The target was a DUF4314 domain-containing protein from an uncultured Nitrososphaera species.

Target sequence: MTRLDKTNAGRRVELVSTDDPYTKLRPGDQGTYEFCLVQSSPMENQHAIKWDSGSSLMLLQGKDSFKFVD

Starting nanobody, numbered sequentially like the target: QVQLQESGGGLVQAGDSLRLSCTTSGSTFIIIVAGWFRQAPGEEREFGASIYINDNTDYADSVKGRFTISRDNAKNTVYLQMNSLKAEDTAVYYCAAGKYGRSLRSGEGLYWGQGTQVTVSS

The predicted pose of the binder on its target:
Amino acid sequence: MTRLDKTNAGRRVELVSTDDPYTKLRPGDQGTYEFCLVQSSPMENQHAIKWDSGSSLMLLQGKDSFKFVD
Amino acid sequence: QVQLQESGGGLVQAGDSLRLSCTTSGSTFIIIVAGWFRQAPGEEREFGASIYINDNTDYADSVKGRFTISRDNAKNTVYLQMNSLKAEDTAVYYCAAGKYGRSLRSGEGLYWGQGTQVTVSS
Repeated sequence: MTRLDKTNAGRRVELVSTDDPYTKLRPGDQGTYEFCLVQSSPMENQHAIKWDSGSSLMLLQGKDSFKFVD
Repeated sequence: QVQLQESGGGLVQAGDSLRLSCTTSGSTFIIIVAGWFRQAPGEEREFGASIYINDNTDYADSVKGRFTISRDNAKNTVYLQMNSLKAEDTAVYYCAAGKYGRSLRSGEGLYWGQGTQVTVSS
């Protein structure tokens, strides 16, 4: 069951890594956190971020990494 | 088992506009990203446009500025507005949907519609 978690909405984030081969995002790119789509497996949690670059990518917890910087 | 049904294809003249629709039903998961791919005869299926659950959009360079993706959640429908159509836009257009917000460009992990033909005569 998917749940929407807005606890960290508005916080600033920095991309640490992604394995998506098509994204133009690079480590160090920043954005503003929107929400987490919480899944039954934490590895499948998905983080929606409004990237400063305009990228559409949502991060997959088991494949991508980010940190809060605020 | 998610079902995707495209509609709105047809024969038009270069310079015309056309709007494609993709209606989803029967999904047991939240659709995180949906989009459109196209395949011309003898060519590989290529990415056209995508829209994410947070309304972020992405476009292939060949259609940027001419095509607009949008959605109506009340109707479970994703639209592709195609303006200034060219002969090279002739293709079968496929709707796709995914449960992960990764780039659609890979084509992996997607559920597909059957396709709708768009033919642009010059």

All structures and outcomes here were computed, and none was tested at the bench.

## Mutant 1: position 52

With alanine in place of the binder's Tyr52, in CDR2, predicted affinity stayed about the same. The tyrosine had rested against target Ser56 and Met58, whereas alanine only grazed Met58. New contacts from binder Asn54 and Asn56 may have compensated. The starting design remained the parent.

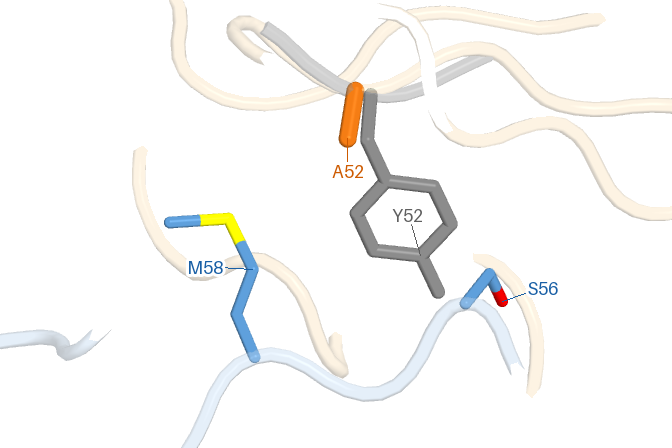
Alanine in place of Tyr52 near target Ser56 and Met58, with the old side chain gray, the new one orange and target residues blue. These views use one predicted model apiece and draw its polar contacts as dashes; a bond that most other predictions lack is treated as absent in the text.

## Mutant 2: position 32

Arginine in place of Ile32, in CDR1, was predicted to leave the binder holding the target far less tightly. Isoleucine had packed against target Met58, but the mutant could not be placed reliably. A long, charged side chain presumably suited this hydrophobic spot poorly.

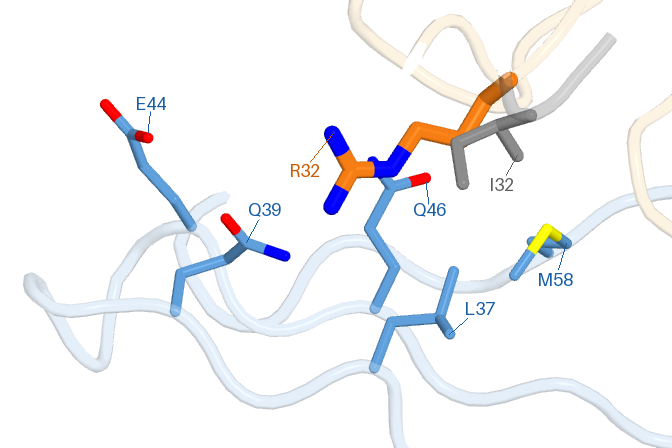
Arginine in place of Ile32, with target Leu37, Gln46 and Met58.

## Mutant 3: positions 52 and 100

Given lysine in place of Tyr52 and histidine in place of CDR3's Tyr100, the binder was predicted to associate less readily than the parent. Lysine kept the packing on target Ser56 and Met58 and added hydrogen bonds to Ser56. Histidine still met target Leu60 but lost tyrosine's hydrogen bond and packing with Glu44, the likelier cost.

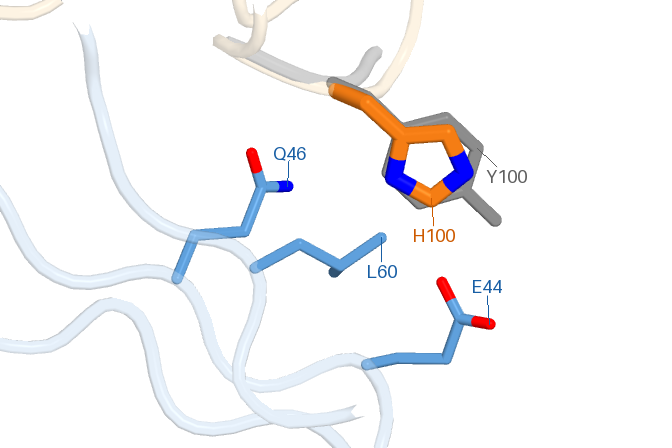
Histidine in place of Tyr100, with target Glu44, Gln46 and Leu60.

## Mutant 4: positions 54, 56, 99 and 102

With arginine in place of Asn54, leucine in place of both Asn56 and Lys99, and lysine in place of Arg102, predicted affinity fell sharply. No dependable pose emerged. In the parent, Asn54 hydrogen-bonded to target Glu34, and Arg102 formed salt bridges with target Asp19, Asp20 and Asp64. Lysine keeps the charge but lacks arginine's broad, forked tip, although no single mutation could be blamed.

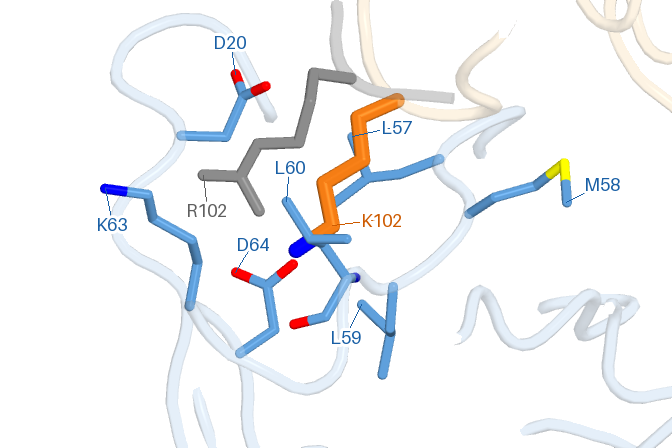
Lysine in place of Arg102, overlaid on the parent's pose, with target Asp20 and Asp64.

## Mutant 5: positions 52 and 100

Serine in place of Tyr52 and valine in place of Tyr100 were expected to loosen binding. Serine only brushed target Met58, while valine lost target Glu44 and scarcely reached Leu60. Since alanine at 52 had been tolerated in this parent, suspicion again fell on position 100.

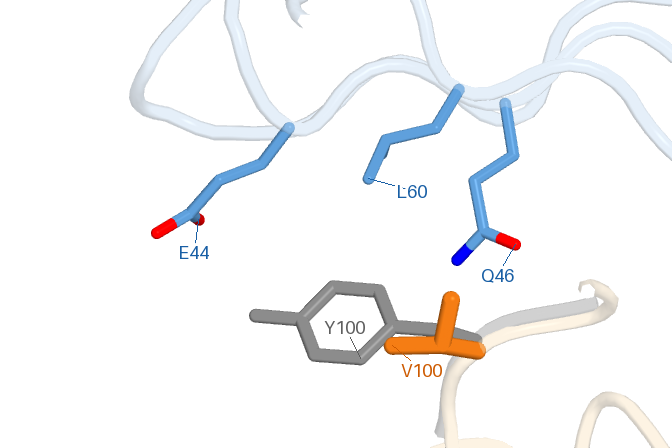
Valine in place of Tyr100, with target Glu44, Gln46 and Leu60.

## Mutant 6: positions 30 and 53

With valine in place of Ile30 and arginine in place of Ile53, the binder was expected to associate about as readily as the parent. Valine lost the contact with target Thr2. Arginine traded packing on target Met58 for a salt bridge to Glu34 and packing on Phe35, but binder Asn54 lost those same partners. The exchange apparently evened out, and the parent was kept.

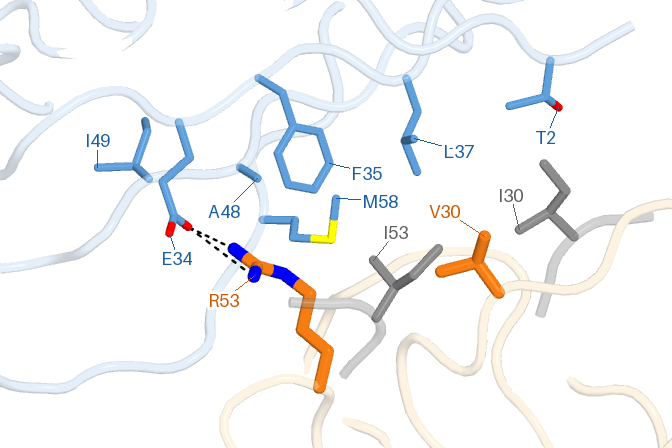
Arginine in place of Ile53 and valine in place of Ile30, with target Thr2, Glu34, Phe35 and Met58.

## Mutant 7: positions 58 and 102

With glutamate in place of Asp58 and glutamine in place of Arg102, computed affinity dropped steeply, and the pose became uncertain. Binder Asp58 had hardly touched the target, so the more plausible cause was removing the positive charge that faced the target's aspartate cluster.

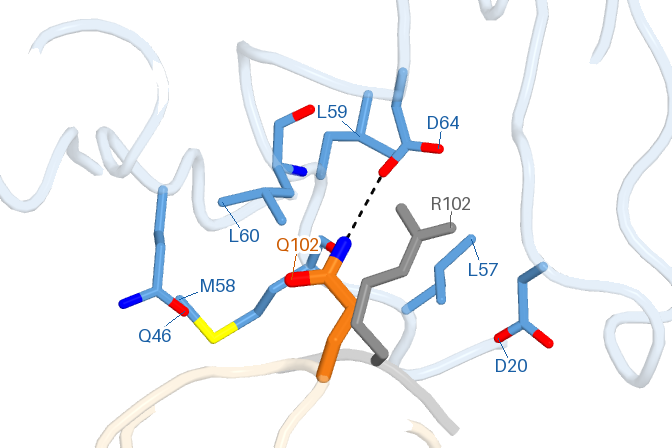
Glutamine in place of Arg102, with target Asp20 and Asp64.

## Mutant 8: positions 56 and 105

Aspartate in place of Asn56 and leucine in place of Arg105 weakened the binder's predicted grip. Asparagine had lain against target Ser56. Aspartate gained a salt bridge to target Lys50 but sat near the like-charged Glu34, and repulsion may have outweighed the gain. Leucine kept arginine's packing on target Tyr22, though its lost charge could also have mattered.

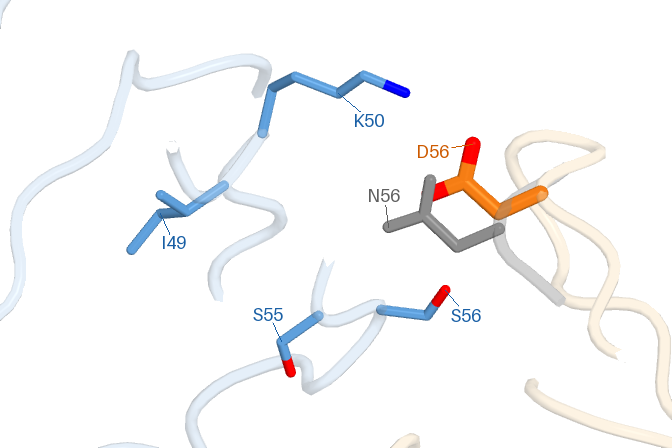
Aspartate in place of Asn56, with target Lys50 and Ser56.

## Mutant 9: position 56

With phenylalanine in place of Asn56, the binder was predicted to associate less readily. The ring kept contact with target Ser56 and added Lys50, so the contacts did not explain the decline. Perhaps this polar patch disfavored hydrophobic bulk.

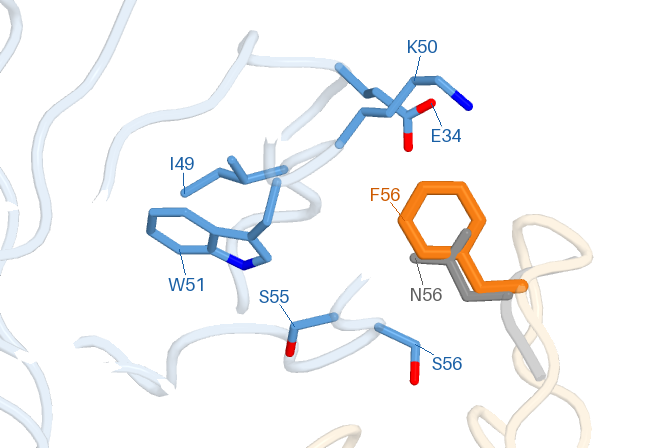
Phenylalanine in place of Asn56, with target Glu34, Lys50 and Ser56.

## Mutant 10: positions 101 and 106

With leucine in place of Gly101 and aspartate in place of Ser106, predicted affinity plunged, leaving no trustworthy pose. Glycine's backbone had hydrogen-bonded to target Gln46 and the Met58 backbone, a close approach that leucine might obstruct. Serine had touched target Tyr22, and an added negative charge near the acidic loop may also have hurt.

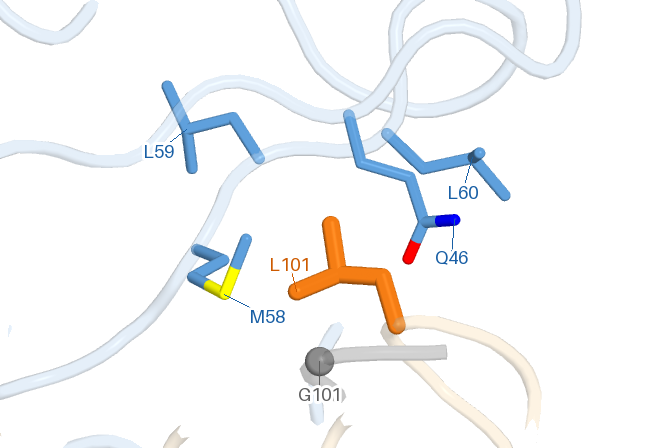
Leucine in place of Gly101, with target Gln46, Met58 and Leu60.

## Mutant 11: position 101

Proline in place of Gly101 was expected to leave binding weaker. It packed against target Gln46, Met58 and Leu60, but glycine's backbone hydrogen bonds disappeared. Proline has no amide hydrogen to donate and restricts the backbone, and its packing seemingly could not compensate.

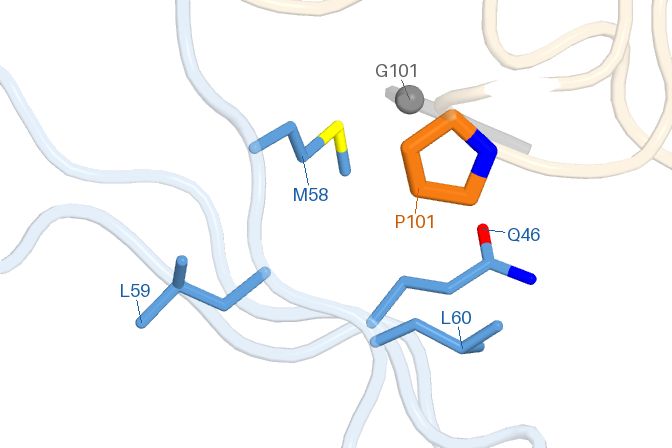
Proline in place of Gly101, with target Gln46, Met58 and Leu60.

## Mutant 12: position 32

With valine in place of Ile32, the binder was predicted to associate more readily. Valine retained target Met58 and also met Gln46. Together with the arginine result, this suggested a site suited to a compact hydrophobic side chain. This mutant became the parent.

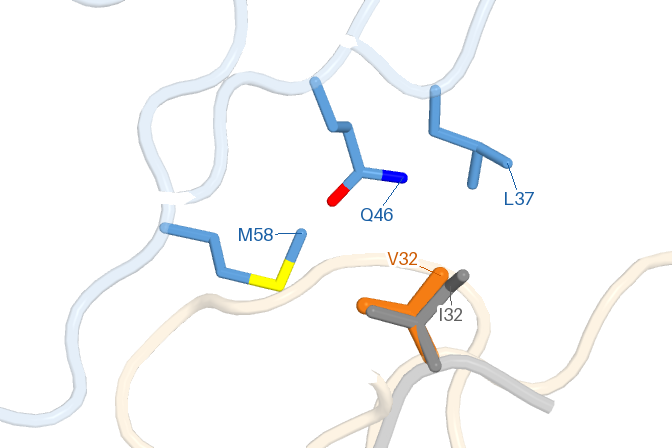
Valine in place of Ile32, with target Leu37, Gln46 and Met58.

## Mutant 13: positions 30 and 109

With valine in place of Ile30 and tyrosine in place of CDR3's Gly109, predicted affinity rose. In this parent, isoleucine had only skimmed target Leu37, whereas valine packed against Thr2. Neither residue at 109 made a lasting contact, but the credit could not be divided. Both mutations were carried forward.

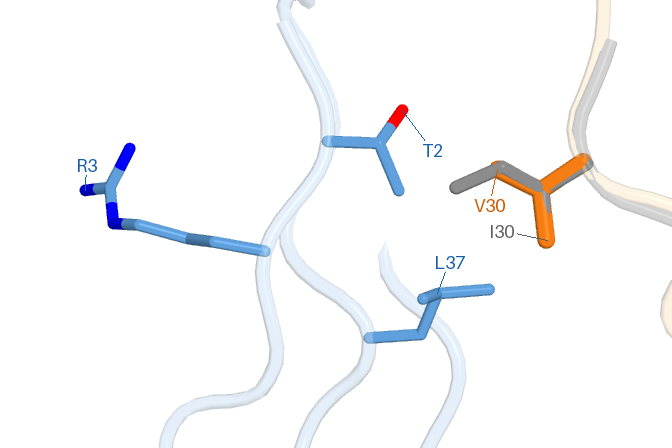
Valine in place of Ile30, with target Thr2, Arg3 and Leu37.

## Mutant 14: position 52

Alanine in place of Tyr52, now in the updated parent, was predicted to leave the binder holding the target less tightly. Packing on target Ser56 and Met58 again largely vanished. This time, binder Gly101 also lost its hydrogen bond to Met58, and binder Ser103 its bonds to target Asp20. The ring may have helped seat CDR3 here, so a mutation tolerated in one parent need not be tolerated in another.

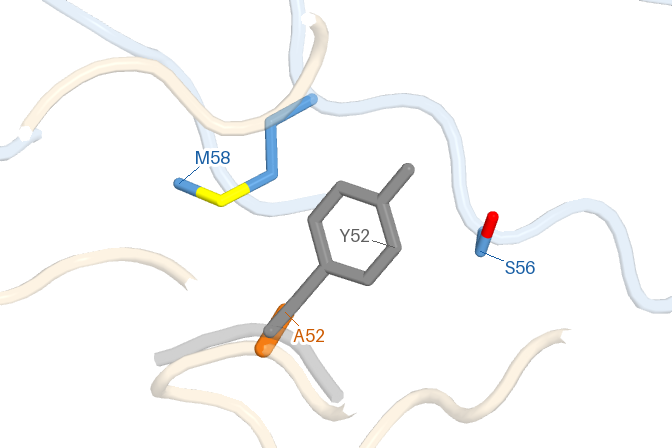
Alanine in place of Tyr52, with target Ser56 and Met58.

## Mutant 15: positions 33, 56, 98 and 103

With leucine in place of Val33, glycine in place of Asn56, serine in place of Gly98 and threonine in place of Ser103, the binder was expected to associate more readily. Threonine kept serine's hydrogen bonds to target Asp20 and added packing on Asp20, Tyr22 and Thr23, plausibly through its extra methyl group. Glycine gave up a hydrogen bond to target Lys50, while positions 33 and 98 made no stable contact. No mutation was tested alone, and all four entered the new parent.

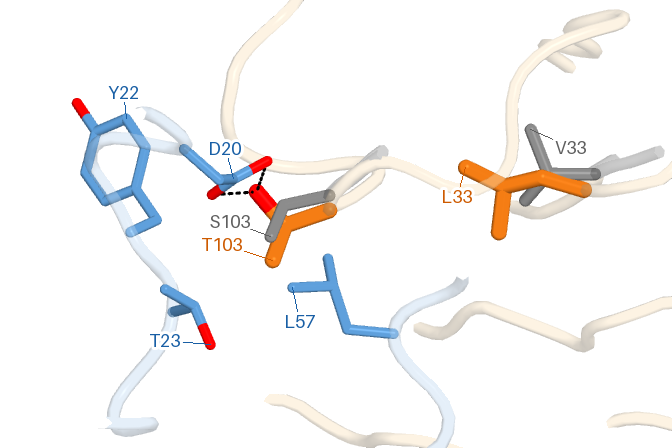
Threonine in place of Ser103 and leucine in place of Val33, with target Asp20, Tyr22 and Thr23.

## Mutant 16: positions 54 and 103

With tyrosine in place of Asn54 and glycine in place of Thr103, predicted affinity fell greatly. Tyrosine exchanged a hydrogen bond to target Glu34 for one to the Ser56 backbone and packed against Phe35, Ala48 and Met58. Glycine lost threonine's hydrogen bonds and packing, and binder Arg102 lost its salt bridge to target Asp20. Loosening this anchor was a likely cause, though either mutation could have contributed.

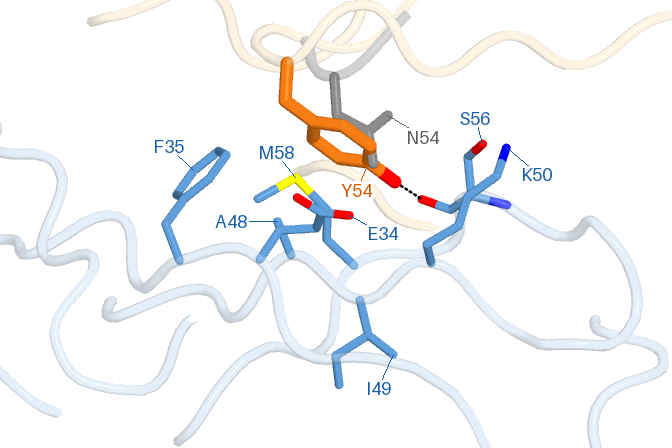
Tyrosine in place of Asn54, with target Glu34, Phe35, Ala48 and Met58.

## What the predictions favor

Mutant 15 was the best overall, predicted to bind far better than the starting design. It carried Val30, Val32, Leu33, Gly56, Ser98, Thr103 and Tyr109, the last now hydrogen-bonded to target Lys63 in a confidently modelled interface.

Final sequence: QVQLQESGGGLVQAGDSLRLSCTTSGSTFVIVLAGWFRQAPGEEREFGASIYINDGTDYADSVKGRFTISRDNAKNTVYLQMNSLKAEDTAVYYCAASKYGRTLRSGEYLYWGQGTQVTVSS

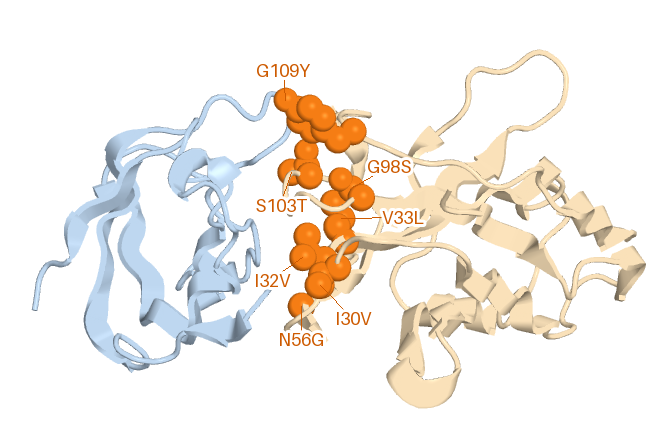
The final complex, with the target pale blue, the binder pale orange and side chains that differ from the start as orange spheres.

The predictions favored a CDR3 with tyrosine at 100 to reach target Glu44 and Leu60, and glycine at 101 for backbone bonds to target Gln46 and Met58. They favored arginine at 102 against target Asp19, Asp20 and Asp64, and a small hydroxyl-bearing residue at 103, threonine in the best design, to hold Asp20. Around target Met58, they supported valine at binder position 32 and, in the later parent, tyrosine at 52, with Asn54 hydrogen-bonding to target Glu34 nearby.

They disfavored arginine at binder position 32, phenylalanine at 56 and proline at 101. Every mutant that replaced Tyr100 or Arg102 also fared worse, though always alongside other mutations. Extra packing was no guarantee of higher predicted affinity, particularly when it came at the expense of CDR3's hydrogen bonds and salt bridges.